Designing a nanobody against a tail assembly chaperone

How can a binder grip a largely helical surface where oily side chains lie among charged and polar ones? Burying the oily groups is favorable, but any polar group buried with them needs a partner to replace the water it loses. A tail assembly chaperone poses this problem here, and the binder is a nanobody. All structures and outcomes are computed, with each effect resting on a model's assessment of the interface rather than a measurement.

Target: MATKTTTARKPAAKKQPSAAELARREAQSKRDTGAPQPVHVEVMGIALDVDPTDVDDFDAMVAMEQGDYRPMLELLIPDEGEREAALTALREESGKLRYSKVVEFVQSVFQSLRQGN

Starting nanobody: QVQLQESGGGLVQPGGSLRLSCTASESIDSIFYMGWYRQISGKERELVARINLYLGGTDYSDSVKGRFTITRDNTKNTVYLQMNSLKRGDTAVYYCNAFEASGGKQSHIWGQGTQVTVSS

Folding the sequences together gives this model.
């Protein structure tokens, strides 16, 4: 089963591991085993860390082919708050989010993954 | 505008092999995946195999798993479909397809089709 992409964030609590702390532990484990590491990407002013194995997902690609980019966006930016912030950055001042901007964003992320590992 | 050039179809006996090629006329930088669909006479076009050109992941229909292999050569803008252990049920017109996004828009690009006939 493919490991879900996690976004690195500042640790907040010490009672149980945060999502960010679990992501760091998983990335360290993958490094120790030689597995692929998350790739830092910055496109259109939005920074994210992407696990390439998580975004190579059949269901997300099928949805994207049908014009629904939301499953791929959830894989690219798993944290809901960060995802909403990214989408807000893509919106016009009117609040409108153009479909072409979402397509451009996802395309640019994939191009960055291809060239930057 | 990207165009797809197909080759490699033909007539083969059951159990035989063929290799299809599909070359994009321009850079594949905007293409998410390339692959093959087929249309068996009297049926709708169906996915055979495809490959993600950014990440390398592959998909196969159940009917061809273990017999067909899709590969890519990004330096040549080309994907290949190696078809082994061919059966009469594989007889179809095979179409190359590319799913691309450019300028914030997405589209499918289709080749002209190449006939594969498996006949005793």

Numbering is sequential along each chain, without an antibody scheme. Every swap is made in the binder, on the running best. That is initially the starting design, which the model cannot place reliably on the target.

Q: Is the R50F/A101H variant worse at binding the target than the running best?

A: Yes, it is predicted to be worse. The binder trades a CDR2 charge for an aromatic ring and gains bulk in CDR3. Neither design docks convincingly, so contacts cannot explain the difference. The starting design stays.

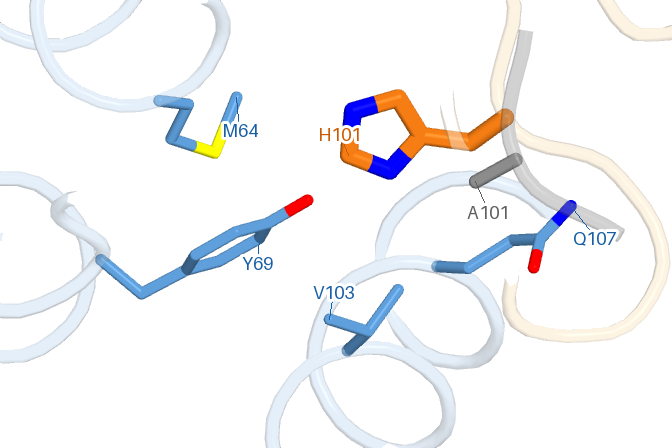
A101H near target Met64, Tyr69, Val103 and Gln107, with the old side chain gray, the new one orange and target residues blue. Only one of the repeated predictions is pictured each time, with dashes for its possible hydrogen bonds; only those that persist from model to model count as bonds in the text.

Q: Would the E100L variant outcompete the running best?

A: Plausibly not; they look evenly matched in the prediction. Replacing a CDR3 acid with leucine leaves the placement just as uncertain, and the swap is set aside.

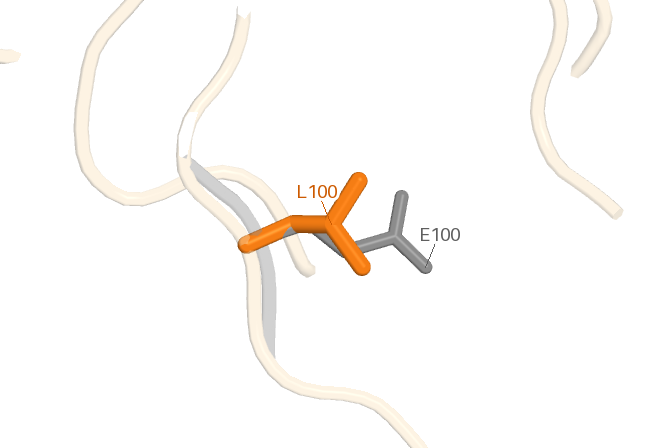
E100L, with no target residue close enough to draw.

Q: In which direction does the Q106M variant move binding?

A: Upward: predicted binding improves greatly. A credible complex appears, with binder Met106 in CDR3 resting against target Met61, Met64, Glu65 and Val103. Methionine is flexible like glutamine but lacks its water-seeking amide, which probably suits this mostly oily patch. Q106M is carried forward.

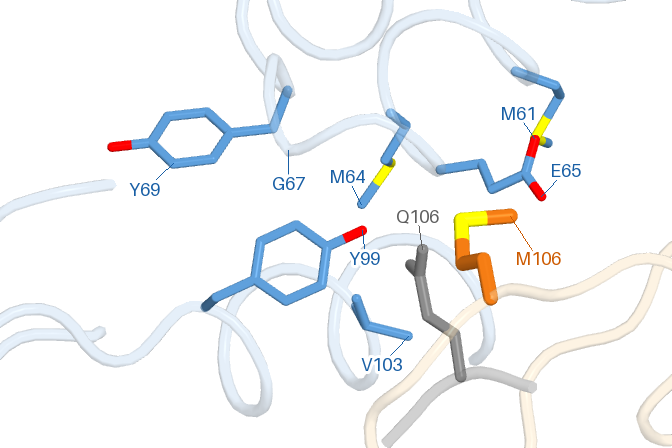
Q106M among target residues including Met61, Met64, Glu65 and Val103.

Q: Does the L53P/G57Y variant bind less well than the running best?

A: Yes, it is predicted to be far worse. Binder Leu53 only grazes target Arg114, and binder Gly57 only grazes target Asp56, yet after the swaps there is no reliable placement. Adding proline and removing glycine both restrict the backbone, so CDR2 may lose a shape it needs. Both swaps are dropped.

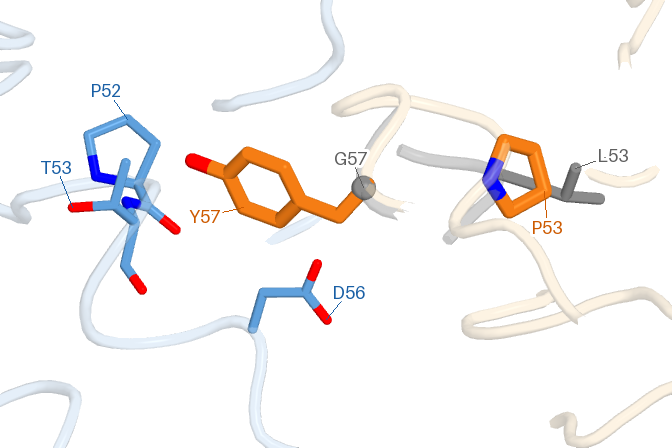
L53P/G57Y laid onto the earlier design's pose, near target Pro52, Thr53 and Asp56.

Q: Would the Y33F/G104R variant beat the running best to the target?

A: No, it is expected to lose by a wide margin. Binder Tyr33 in CDR1 hydrogen-bonds to target Asp56 and lies against target Phe58 and Met61, while binder Gly104 skims target Tyr99, Ser100 and Val103. The variant has no dependable pose. The missing hydroxyl or the bulky arginine could be responsible, and neither is kept.

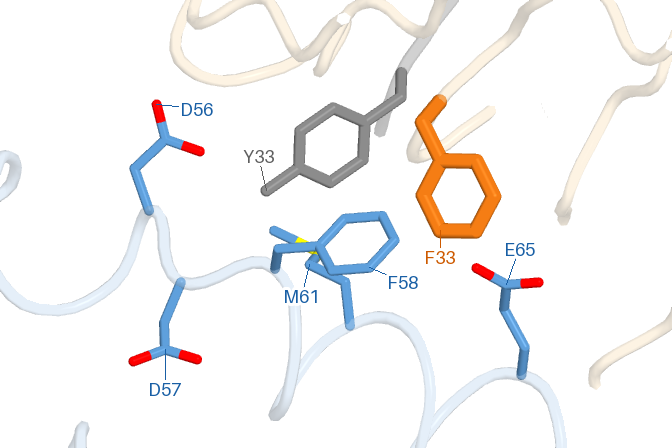
Y33F beside target Asp56, Phe58, Met61 and Glu65.

Q: Which way does binding shift for the F32K/M106P variant?

A: Downward: predicted binding deteriorates sharply. Binder Phe32 covers target Met61, Val106, Gln107 and Phe110, and binder Met106 occupies the neighboring patch. Lysine brings a charge to an oily surface, and proline lacks methionine's reach. Either may explain why the model can no longer place the binder. The running best stands.

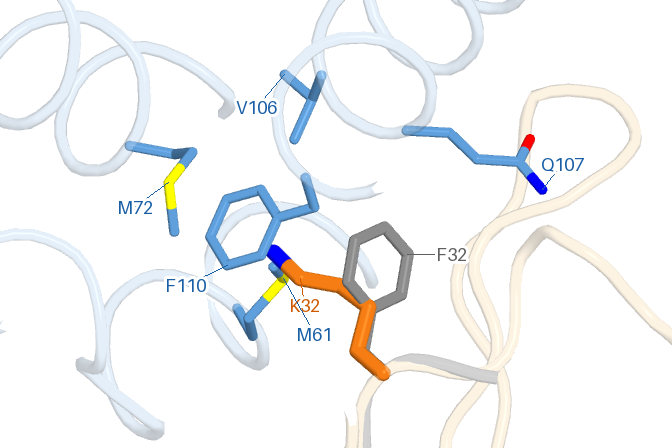
F32K laid onto the earlier design's pose, near target Met61, Val106, Gln107 and Phe110.

Q: Is the E100L/H108K variant a poorer binder than the running best?

A: No, it is predicted to be better. In CDR3, binder His108 only brushes target Phe58 and Glu65, whereas Lys108 lies along that glutamate and forms a salt bridge with it. Binder position 100 has no lasting contact before or after. The bridge is a likely contributor, though H108K is never tested alone.

Elsewhere, the binder's Asp29 backbone shifts its hydrogen bond from target Gln111 to Arg114, and its Ser30 backbone gains one to target Gln107. Binder Phe32 exchanges target Val106 for Met64, and binder Tyr33 now bonds to target Glu65 instead of Asp56. Both swaps are carried forward.

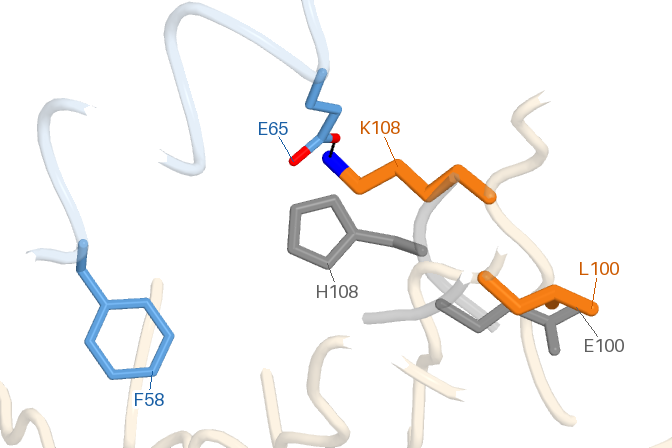
E100L/H108K, with target Phe58 and Glu65.

Q: Would the Y33F/F99L variant win a competition with the running best?

A: No, the model has it losing heavily. Binder Tyr33 loses the hydroxyl that bonds to target Glu65, and binder Phe99 in CDR3 loses the ring that lies against target Met61 and Glu65. No trustworthy pose remains, and the pair is discarded. Both variants containing Y33F fare badly, which suggests that the hydroxyl matters, but each includes another swap.

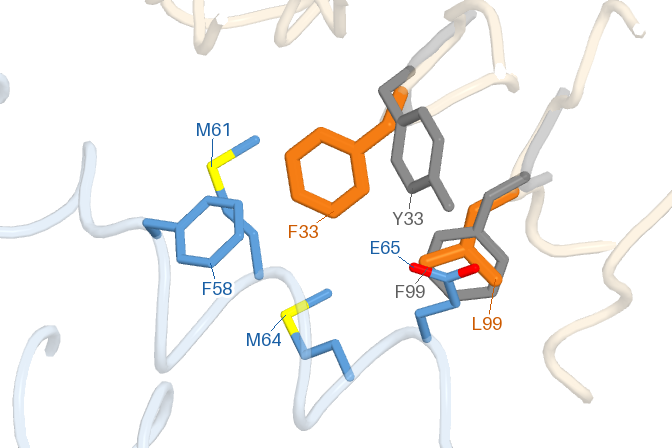
Y33F/F99L near target Phe58, Met61, Met64 and Glu65.

Q: Does binding rise or fall with the R50K/N52D variant?

A: It falls steeply in the prediction. In CDR2, binder Arg50 and Asn52 both lean on target Phe58, and the asparagine also hydrogen-bonds to target Asp56. An aspartate would put one acid against another, while lysine lacks arginine's flat end for lying against a ring. Either could explain the loss of a settled pose. Neither is kept.

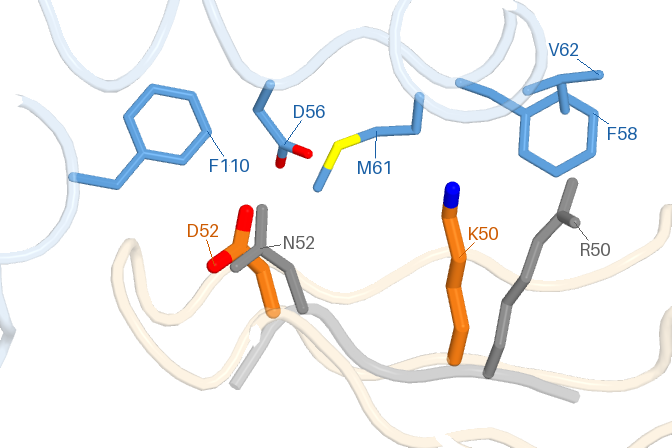
R50K/N52D near target residues including Asp56, Phe58 and Met61.

Q: Is the I28F/K105Q variant worse at binding than the running best?

A: No, it is predicted to be better. Binder Ile28 in CDR1 has no persistent contact, and Phe28 only just reaches target Arg114. Binder position 105 makes no regular contact as lysine or glutamine. The backbone hydrogen bond of binder Asp29 returns from target Arg114 to Gln111. These small changes do not clearly explain the gain. Both swaps join the running best.

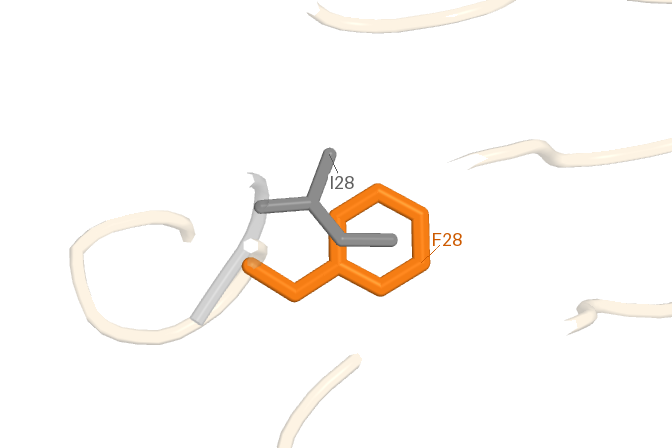
I28F, with no target residue close enough to draw.

Q: Would the Y54W variant outcompete the running best?

A: No, it is expected to lose badly. Binder Tyr54 in CDR2 hydrogen-bonds to target Gln107 and nestles against it and target Phe110, Gln111 and Arg114. Tryptophan keeps the other neighbors but loses Gln107 entirely.

Binder Asp29 and Ser30 also lose their backbone hydrogen bonds, and binder Phe32 leaves target Met64. New contacts from binder Tyr33 and Phe99 apparently cannot compensate. Tyrosine's size and hydroxyl seem suited to this spot, and it stays.

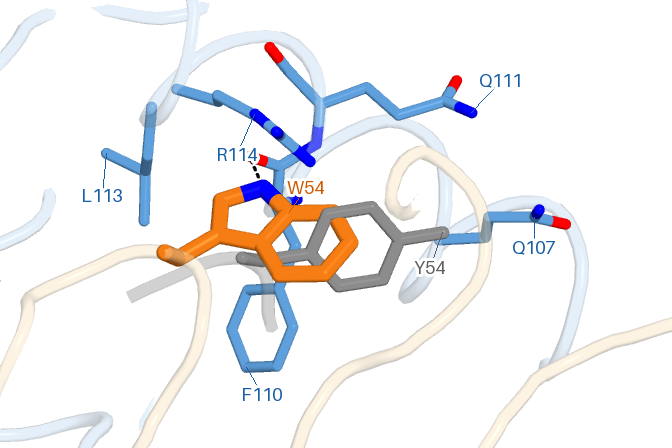
Y54W beside target Gln107, Phe110, Gln111, Leu113 and Arg114.

Q: In which direction does the F32Y/G104A variant take binding?

A: Downward, and by a large predicted margin. Binder Tyr32 gains a hydrogen bond to the backbone of target Gln107 but gives up the contacts Phe32 makes with target Met64 and Val103. Binder Ala104 presses on target Ser100, which glycine merely skims.

Binder Tyr33 finds new hydrogen bonds around target Asp56, but binder Asp29 and Ser30 lose their backbone bonds, and the Asp29 salt bridge to target Arg114 breaks. Either added group may nudge the loops out of place. The pair is dropped.

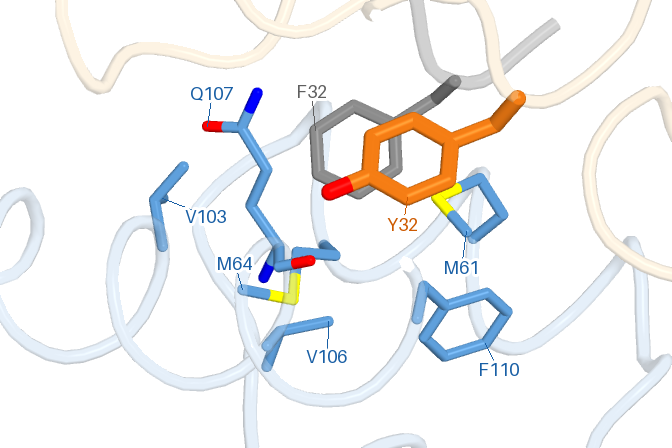
F32Y among target residues including Met61, Met64, Val103, Gln107 and Phe110.

Q: Is the D59E variant a weaker binder than the running best?

A: No, the two are predicted to be about equivalent. Either acid at this CDR2 position rests against target Phe58. The longer glutamate also approaches the like charge of the target's own Asp59, at no evident net cost. The binder keeps its aspartate.

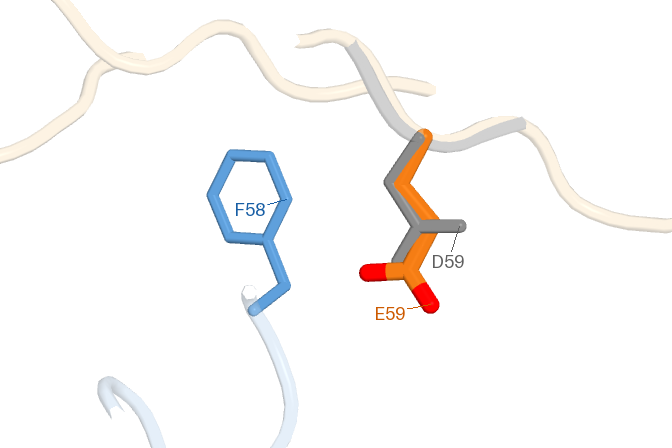
D59E beside target Phe58.

Q: Would the F32N/Y54S variant prevail over the running best?

A: No, it is expected to fall far behind. The binder's Phe32 and Tyr54 rings together cover the target from Met61 and Met64 across to Phe110 and Arg114. Small polar side chains probably cannot fill that space, and the model finds no convincing placement. Both rings stay.

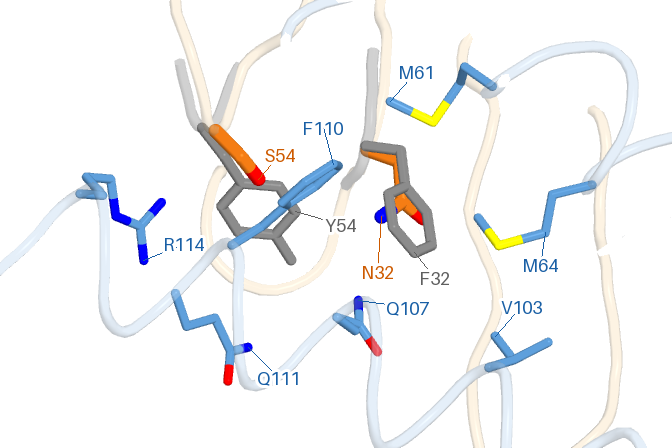
F32N/Y54S laid onto the earlier design's pose, near target residues including Met61, Gln107, Phe110 and Arg114.

Q: Which way does the N52A/A101V variant move binding?

A: Downward: modelled binding is much weaker. Binder Ala52 touches target Phe58 and Met61 but cannot make asparagine's hydrogen bond to target Asp56. Binder Val101 contacts target Val103 and Gln107 but loses alanine's backbone bond to that glutamine.

Binder Ser30 also loses its bond to target Gln107, and binder Phe32 slips from target Met61 and Val103 toward Val106. New oily contacts seem a poor exchange for these losses. Neither swap is retained.

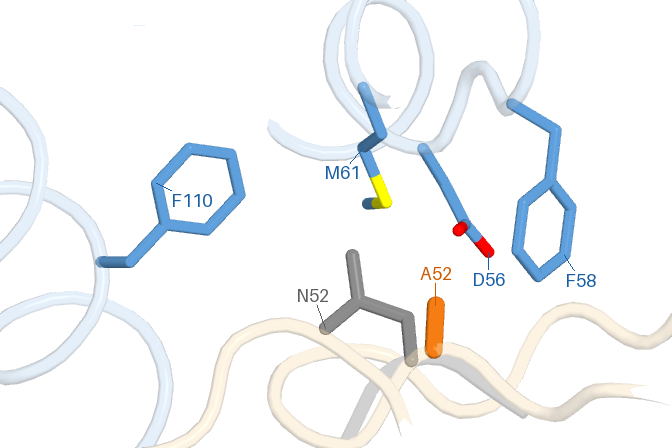
N52A near target Asp56, Phe58, Met61 and Phe110.

Q: Is the L53Y/G104R variant worse at binding than the running best?

A: Yes, it is predicted to be far worse. Binder Tyr53 loses leucine's faint contact with target Arg114. Binder Arg104 grazes only target Ser100, whereas glycine also skims target Val103 and Glu104. Binder Asp29 loses its salt bridge, and binder Ser30 and Tyr54 lose their bonds to target Gln107. The added bulk may displace the loops, though the swaps cannot be judged separately. Both are dropped.

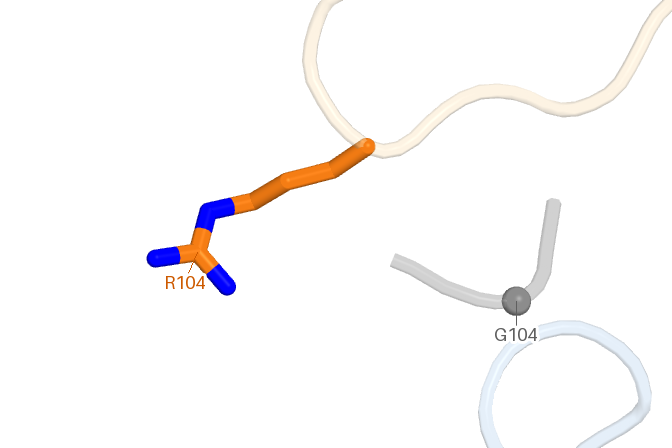
G104R, with the old binder laid onto the new pose and no target residue close enough to draw.

The best design overall carries I28F/E100L/K105Q/Q106M/H108K. It is predicted to bind far better than the start, and the model is confident of its interface.

Final nanobody: QVQLQESGGGLVQPGGSLRLSCTASESFDSIFYMGWYRQISGKERELVARINLYLGGTDYSDSVKGRFTITRDNTKNTVYLQMNSLKRGDTAVYYCNAFLASGGQMSKIWGQGTQVTVSS

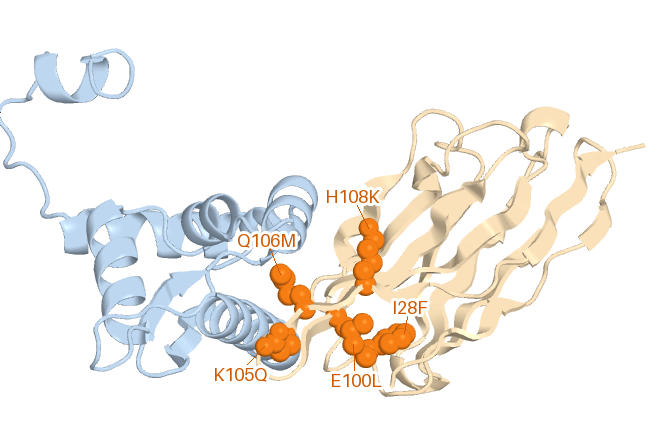
The final complex, with the target pale blue, the binder pale orange and side chains that differ from the start as orange spheres.

What, then, does this target want? The predictions favor an oily and aromatic center. Binder Phe32, Tyr33, Leu55 and Phe99 spread over target Phe58, Met61, Met64 and Phe110. Flexible, nonpolar Met106, the only binder swap to help on its own, ends up against target Glu65, Tyr99 and Val103.

Around that center, the predictions favor matched polar partners. Binder Tyr33 and positively charged Lys108 meet target Glu65, binder Asn52 and the Gly57 backbone bond to target Asp56, and binder Asp29 pairs with target Arg114. Target Gln107 takes hydrogen bonds from binder Tyr54 and the backbones of binder Ser30 and Ala101.

The predictions argue against tryptophan at binder position 54. More tentatively, since the evidence comes from paired swaps, they disfavor polar groups at binder position 32, removing the Tyr33 hydroxyl or Asn52 amide, enlarging Ala101 or Gly104, and putting proline at positions 53 or 106.